Target, a nuclease: MTEAKYQSELIKKLRLLFPDCVILKNDPGYLQGVPDLVIFNGDRYAFLEVKASETSPTRPNQVYYVELFNKMSFADFIHPSNEEEVLSALRRALCGI

Starting antibody Fv, with the heavy (H:) and light (L:) chains each numbered sequentially and target residues left unprefixed: VH: EVQLVESGGGLVQPGGSLRLSCAASGFTLSSYDMHWVRQAPGKGLEWVASILTSRGVISYADSVKGRFTISADTSKNTAYLQMNSLRAEDTAVYYCARTDFLVIAYWGQGTLVTVSS VL: DIQMTQSPSSLSASVGDRVTITCRASQSVGYFVAWYQQKPGKAPKLLIYSAIVRQSGVPSRFSGSRSGTDFTLTISSLQPEDFATYYCQQGLSDPLTFGQGTKVEIK

The predicted pose of the binder on its target:
Amino acid sequence: MTEAKYQSELIKKLRLLFPDCVILKNDPGYLQGVPDLVIFNGDRYAFLEVKASETSPTRPNQVYYVELFNKMSFADFIHPSNEEEVLSALRRALCGI
Amino acid sequence: EVQLVESGGGLVQPGGSLRLSCAASGFTLSSYDMHWVRQAPGKGLEWVASILTSRGVISYADSVKGRFTISADTSKNTAYLQMNSLRAEDTAVYYCARTDFLVIAYWGQGTLVTVSS
Amino acid sequence: DIQMTQSPSSLSASVGDRVTITCRASQSVGYFVAWYQQKPGKAPKLLIYSAIVRQSGVPSRFSGSRSGTDFTLTISSLQPEDFATYYCQQGLSDPLTFGQGTKVEIK
Repeated sequence: MTEAKYQSELIKKLRLLFPDCVILKNDPGYLQGVPDLVIFNGDRYAFLEVKASETSPTRPNQVYYVELFNKMSFADFIHPSNEEEVLSALRRALCGI
Repeated sequence: EVQLVESGGGLVQPGGSLRLSCAASGFTLSSYDMHWVRQAPGKGLEWVASILTSRGVISYADSVKGRFTISADTSKNTAYLQMNSLRAEDTAVYYCARTDFLVIAYWGQGTLVTVSS
Repeated sequence: DIQMTQSPSSLSASVGDRVTITCRASQSVGYFVAWYQQKPGKAPKLLIYSAIVRQSGVPSRFSGSRSGTDFTLTISSLQPEDFATYYCQQGLSDPLTFGQGTKVEIK
């Protein structure tokens, strides 16, 4: 499965879990390495960097931004093999629990 | 195929201890929220505890805090519920359960714990 | 803690009837409500998650809906195998909580 296809399917899943959320795809051309997705649920937010697999390479600037945004709220890399774990943490962040 | 098999239930006197096991197969236990849910005979469902081992997140129902401890051994793909200071009201079938898509979706068949003199 | 108040506690219905079971959350839970079916001596079975989404393999006669903190499970045409106890459950925050249950009996 390609990263783009996985991202598209993930966005559909996020809308089922958080029907009132707003999901933005970040522009890679402006701030390189920023996570692919930002999710808003009311006054809460989180970031996801989407990867096709656990073994997909991460770039140093992607690691930097994931770490930076994780200090502000929740941010992580997400791929098919850690999806449930990451979604569990995402729910806690987006719902204040 | 996802499977959950509880064991360790039995008859125990009030004030006693018992350890329940939940052997998981078909998935990696540490990647999912695992739950214990109990049901007293003829009564409804009551959530007891949860653990997400990969993130170190643990929570308990107020009725069991300080008496029960949820844990997991990832090398054995097994979750545990250590139950201390047992009371008659802890008598129930105890289910181990796993989430799918952030909802409890897979249940074991349960193990009966009877707390009686 | 979030309480789930389920009603009715029991009902009697005939095959073919439309059955409605309701749950009210004591505070906002978003869409994090699930519905379970339980038959005697068996573990609960997931029917509906995210308040409105039918689990794979669940017949289309089962549906869920949400209006604010009010949640409804509907069986559009009751079948003989649907006589069971049904539970709602909020899955938003710990402690996770279940409704008291609704026993659906044959009339």

Every structure and binding effect described here is a computational prediction, not a measurement.

## Mutant 1

After H:S54Y/H:L102I, how well does the antibody bind?

Prediction: Probably less well than the parent, here the starting design. In CDR-H2, tyrosine rests against E85 without the hydrogen bond that H:S54 makes, and H:R55 loses its salt bridge to the same glutamate. In CDR-H3, isoleucine keeps leucine's contacts with L17, E84, L87, S88 and R91, although H:F101 slips off L87. The lost polar bonds are a plausible cause, but neither mutation is tested alone.

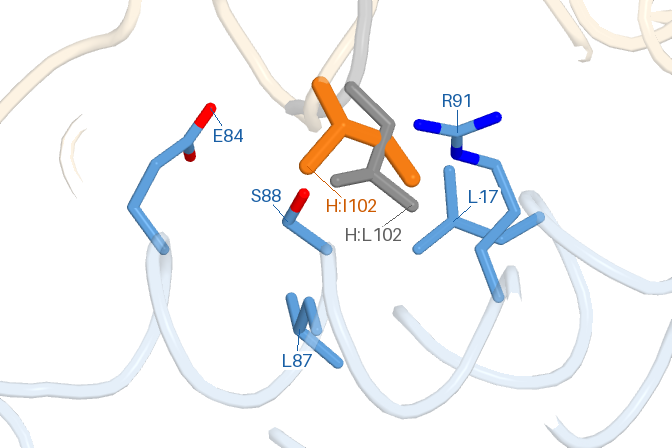
H:L102I among target L17, E84, L87, S88 and R91, with the old side chain gray, the new one orange and the target's residues blue. Only one of the repeated predictions is pictured each time, with dashes for its possible hydrogen bonds; some don't hold up in repeat predictions, and the text doesn't count them.

## Mutant 2

What is the expected effect of L:V53S/L:S93T on binding?

Prediction: Essentially none, and the parent stays. Serine in CDR-L2 only grazes L16, which valine lies against, and L:S50 loses its hydrogen bond to the L16 backbone. Threonine in CDR-L3 meets I97 as serine does. The weakened contacts with L16 seem dispensable here.

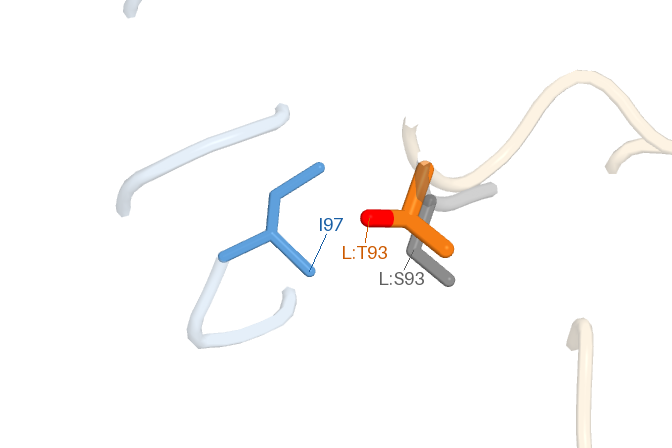
L:S93T beside target I97.

## Mutant 3

Does H:S54R/L:Y31I impair binding?

Prediction: No, binding should be left intact, and the parent is kept. Arginine replaces the hydrogen bond to E85 with a salt bridge, preserving a polar partner for the acid. Isoleucine in CDR-L1 keeps tyrosine's contact with P19 and adds L17. Meanwhile, H:F101 leaves L87 and L:S50 loses its hydrogen bond, so gains and losses may cancel.

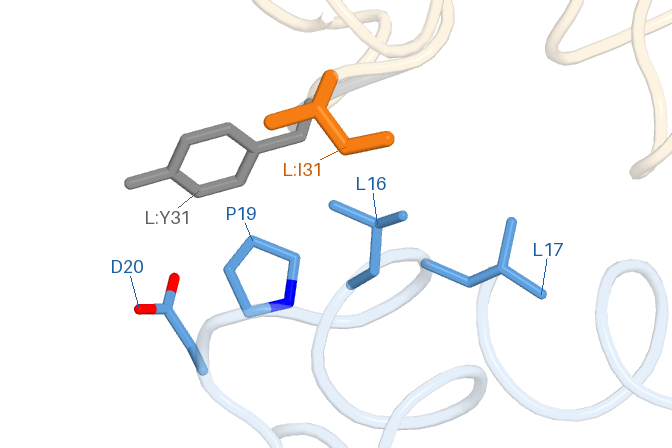
L:Y31I with target L16, L17, P19 and D20.

## Mutant 4

How well does the antibody bind with H:Y32W/H:R55S?

Prediction: Probably far less well. The mutant cannot be placed reliably on the target, so only the old contacts offer clues. H:Y32 in CDR-H1 lies against E84, where tryptophan needs more room. H:R55 touches A89 and forms salt bridges with D76 and E85, which a short, neutral serine cannot do. Either change could be responsible.

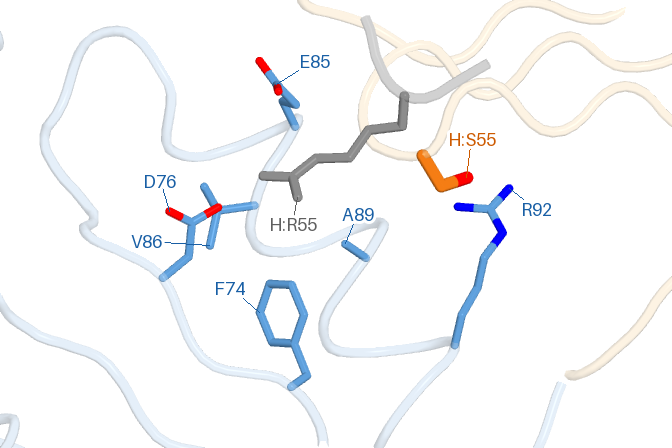
H:R55S laid onto the parent's pose, near target D76, E85, A89 and R92.

## Mutant 5

What should H:L102N/L:Y31K do to binding?

Prediction: It is expected to diminish binding sharply, and no dependable binding mode emerges. Asparagine puts a polar amide where leucine nestles among L17, L87, S88 and R91, while lysine brings a charge to the contact with P19. Burying the amide is probably costly, though the pair does not isolate it.

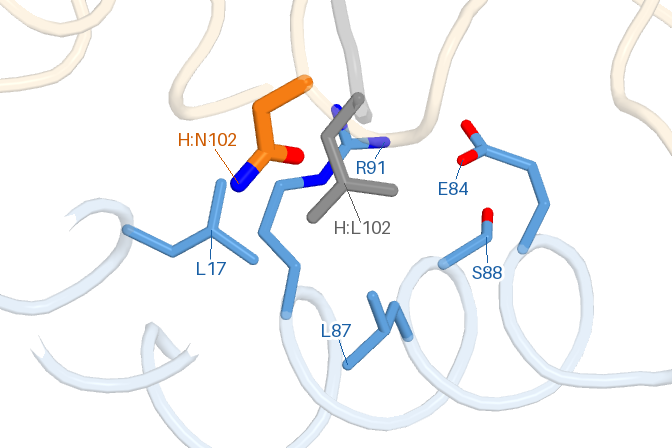
H:L102N laid onto the parent's pose, among target L17, E84, L87, S88 and R91.

## Mutant 6

Does H:L102H impair binding?

Prediction: Yes, severely, and the modelled arrangement is again uncertain. This time the loss belongs to a single position. Leucine sits between two target helices, against L17 on one and L87 on the other. That largely nonpolar site presumably suits neither the shape nor the polarity of histidine's ring.

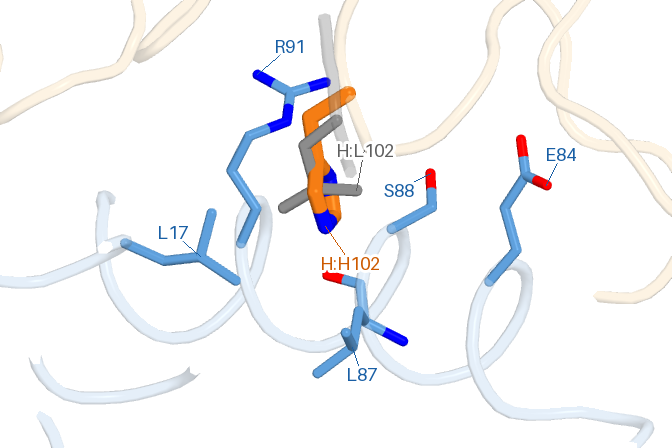
H:L102H with target L17, E84, L87, S88 and R91.

## Mutant 7

After H:S31I/H:D33G, how well does the antibody bind?

Prediction: Probably better, and this mutant becomes the parent. In CDR-H1, serine only brushes E84 and E85, whereas isoleucine settles against the loop residue S81. Glycine gives up aspartate's hydrogen bond to S88 and hardly reaches E84, but it also removes a negative charge near an acidic surface. H:F101 gains contacts with L10 and E83. Closer packing, less repulsion or both could explain the gain.

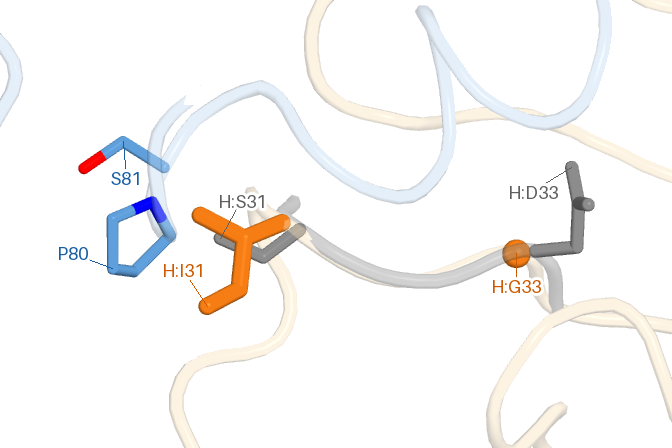
H:S31I/H:D33G near target P80 and S81, with the old binder laid onto the new pose.

## Mutant 8

What effect is L:F32L expected to have?

Prediction: It should diminish binding greatly. The CDR-L1 phenylalanine spans L17, F18, R91 and C95, and leucine retains only R91. H:L102 also loses its backbone hydrogen bond to E84, while H:F101 leaves L10 and L:L92 leaves R91. Hydrophobicity alone is evidently insufficient: the broad ring seems necessary to cover this patch.

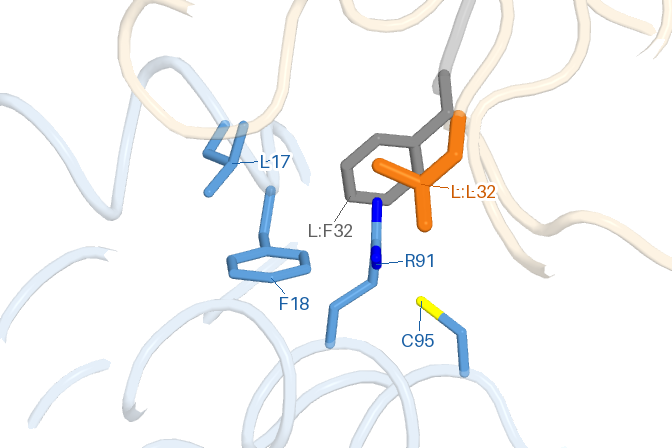
L:F32L with target L17, F18, R91 and C95.

## Mutant 9

Is binding impaired by L:L96F?

Prediction: No, it should improve, and the mutation is carried forward. Leucine at this CDR-L3 position has no persistent contact with the target, and phenylalanine only skims R91. So light a touch does not explain the gain. The ring may instead support the neighboring loops.

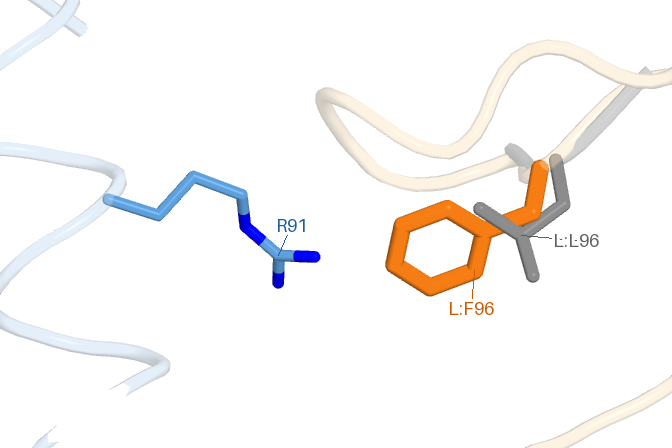
L:L96F near target R91.

## Mutant 10

With H:L102I/L:S50R, how well does the antibody bind?

Prediction: Probably much less well, with no trustworthy placement on the target. In the parent, H:L102 lies against L87, S88 and R91, and the small L:S50 hydrogen-bonds to the L16 backbone. Arginine may crowd that close approach, and isoleucine's branch near the backbone may fit less well than leucine. Both mutants carrying H:L102I fare worse, but each has a second mutation.

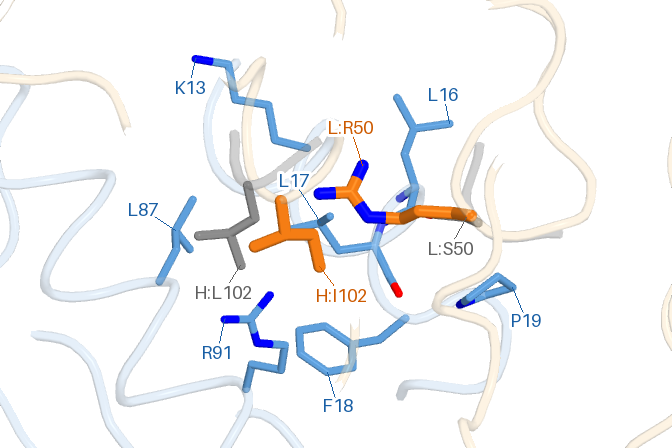
H:L102I/L:S50R laid onto the parent's pose, with target K13, L16, L17, P19, L87 and R91.

## Mutant 11

What is the expected effect of H:F101L/L:Y49W?

Prediction: It is expected to enhance binding, making this the new parent. Leucine gives up phenylalanine's contacts with L16 and L17 but keeps K13 and the backbone hydrogen bond to E84. Tryptophan, in the light-chain framework, meets L16 as tyrosine does, with a broader ring. H:L102 now rests against E84 too, although H:D100 comes near that like charge. The pair may let CDR-H3 seat more snugly, but the credit cannot be divided.

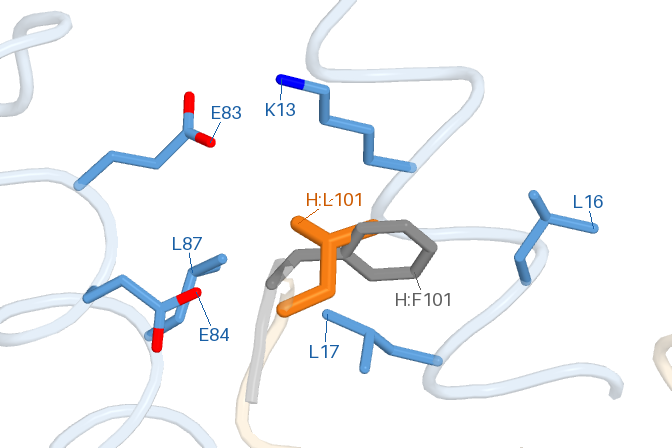
H:F101L with target K13, L16, L17, E84 and L87.

## Mutant 12

Does H:L101T/L:Y31Q weaken binding?

Prediction: No, binding should stay about the same, so the parent remains. Threonine keeps K13 and the backbone bond to E84, and adds L17. Glutamine keeps P19 but loses tyrosine's contact and hydrogen bond with D20. Contacts also lapse between H:L102 and E84, L:F32 and C95, and L:I52 and P19. Both mutated positions appear to tolerate a smaller, polar side chain.

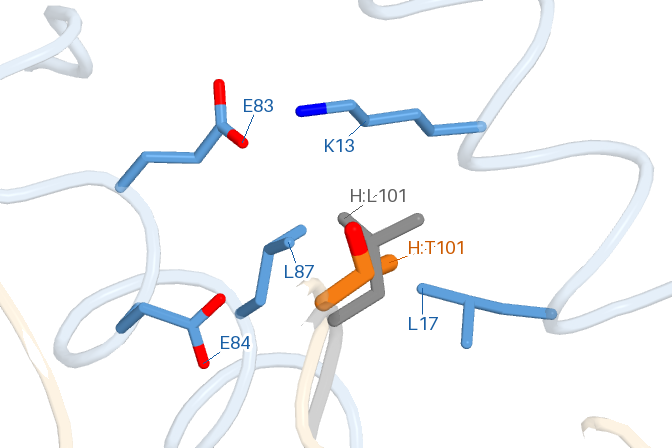
H:L101T with target K13, L17, E84 and L87.

## Mutant 13

After L:F32L/L:V53A, how well does the antibody bind?

Prediction: Probably far less well. Leucine again holds only R91, abandoning F18 and C95, and alanine falls short of L16. H:L52 also leaves E85, and L:Y31 loses its hydrogen bond to D20. Since L:F32L alone is very damaging in an earlier parent, the missing ring is the likelier cause.

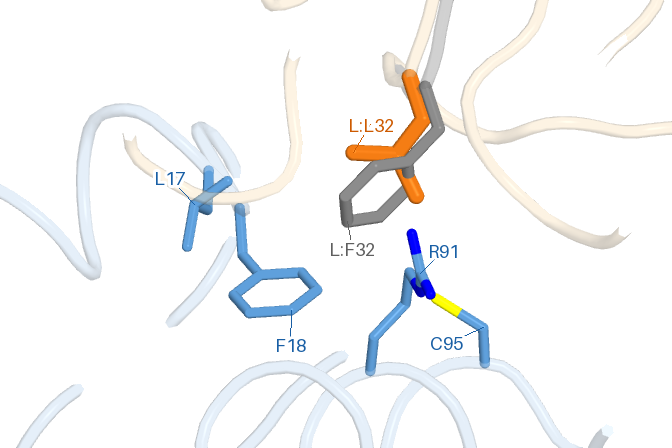
L:F32L beside target L17, F18, R91 and C95.

## Mutant 14

How is H:L52R/L:V53Y expected to affect binding?

Prediction: It should diminish binding. Arginine in CDR-H2 keeps leucine's contact with E85 and adds a hydrogen bond to S88, but brings its charge close to R91 and R92. Tyrosine lies against L16 as valine does. H:G33 gains a backbone hydrogen bond to E84 and H:D100 moves clear of that acid, while H:I31 leaves S81. Repulsion among the arginines may outweigh the gains, though the tyrosine could contribute.

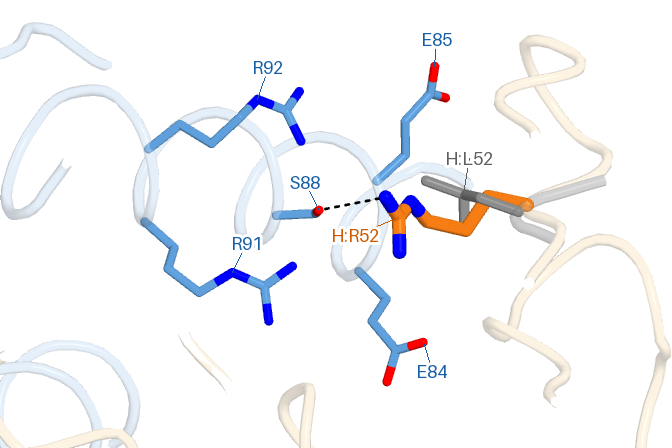
H:L52R with target E84, E85, S88, R91 and R92.

## Mutant 15

Does H:L101W/L:F96D impair binding?

Prediction: Yes, binding is likely to suffer. Tryptophan keeps K13 and reaches L16, but loses the backbone hydrogen bond to E84 that phenylalanine, leucine and threonine all make. Aspartate forms no lasting target contact, even with R91, and removes the ring favored in mutant 9. Either loss could outweigh the relief of H:D100 moving away from E84.

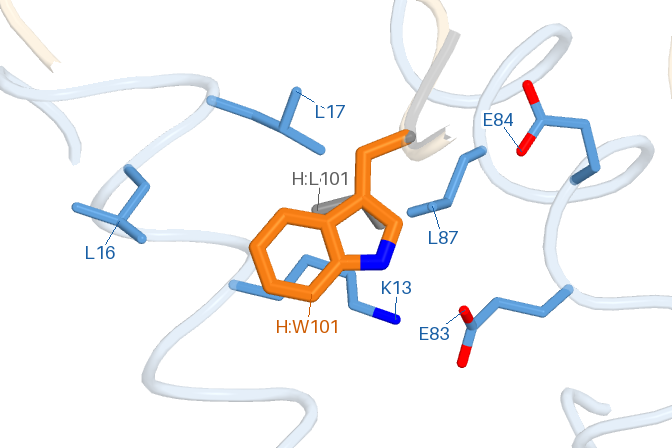
H:L101W with target K13, L16, L17, E84 and L87.

## What the target wants

The best design is mutant 11, which carries H:S31I/H:D33G/H:F101L/L:Y49W/L:L96F. It is predicted to bind far better than the starting design, and its interface is modelled with confidence.

Final sequence: VH: EVQLVESGGGLVQPGGSLRLSCAASGFTLSIYGMHWVRQAPGKGLEWVASILTSRGVISYADSVKGRFTISADTSKNTAYLQMNSLRAEDTAVYYCARTDLLVIAYWGQGTLVTVSS VL: DIQMTQSPSSLSASVGDRVTITCRASQSVGYFVAWYQQKPGKAPKLLIWSAIVRQSGVPSRFSGSRSGTDFTLTISSLQPEDFATYYCQQGLSDPFTFGQGTKVEIK

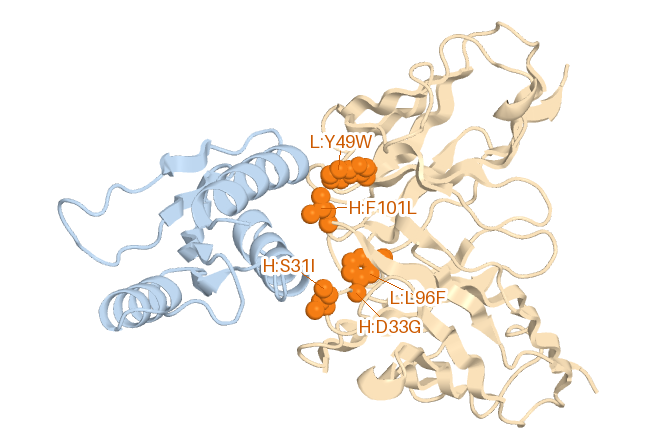
The final complex, with the target pale blue, the binder pale orange and side chains that differ from the start as orange spheres.

The predictions favor two nonpolar anchors around target R91: leucine at H:102, against L87 and S88, and phenylalanine at L:32, covering F18 and C95. Both are best left alone, as even conservative replacements appear only in mutants with weaker predicted binding. Phenylalanine is also preferred at L:96, despite its marginal contact.

The acidic pair E84 and E85 appears to want hydrogen-bond donors and positive charge. H:T99 and the backbones of H:L101 and H:L102 serve E84, while H:R55 and a serine or arginine at H:54 serve E85. Positive charge looks unwelcome at H:52, near R91 and R92.

Isoleucine at H:31 with glycine at H:33 is favored as a pair, as is leucine at H:101 with tryptophan at L:49. There is more latitude at L:31, L:53 and L:93. The predictions argue against polar residues at H:102 and the loss of the L:32 ring, and, less firmly, against a short, neutral residue at H:55, bulk at L:50, tryptophan at H:101 and an acid at L:96.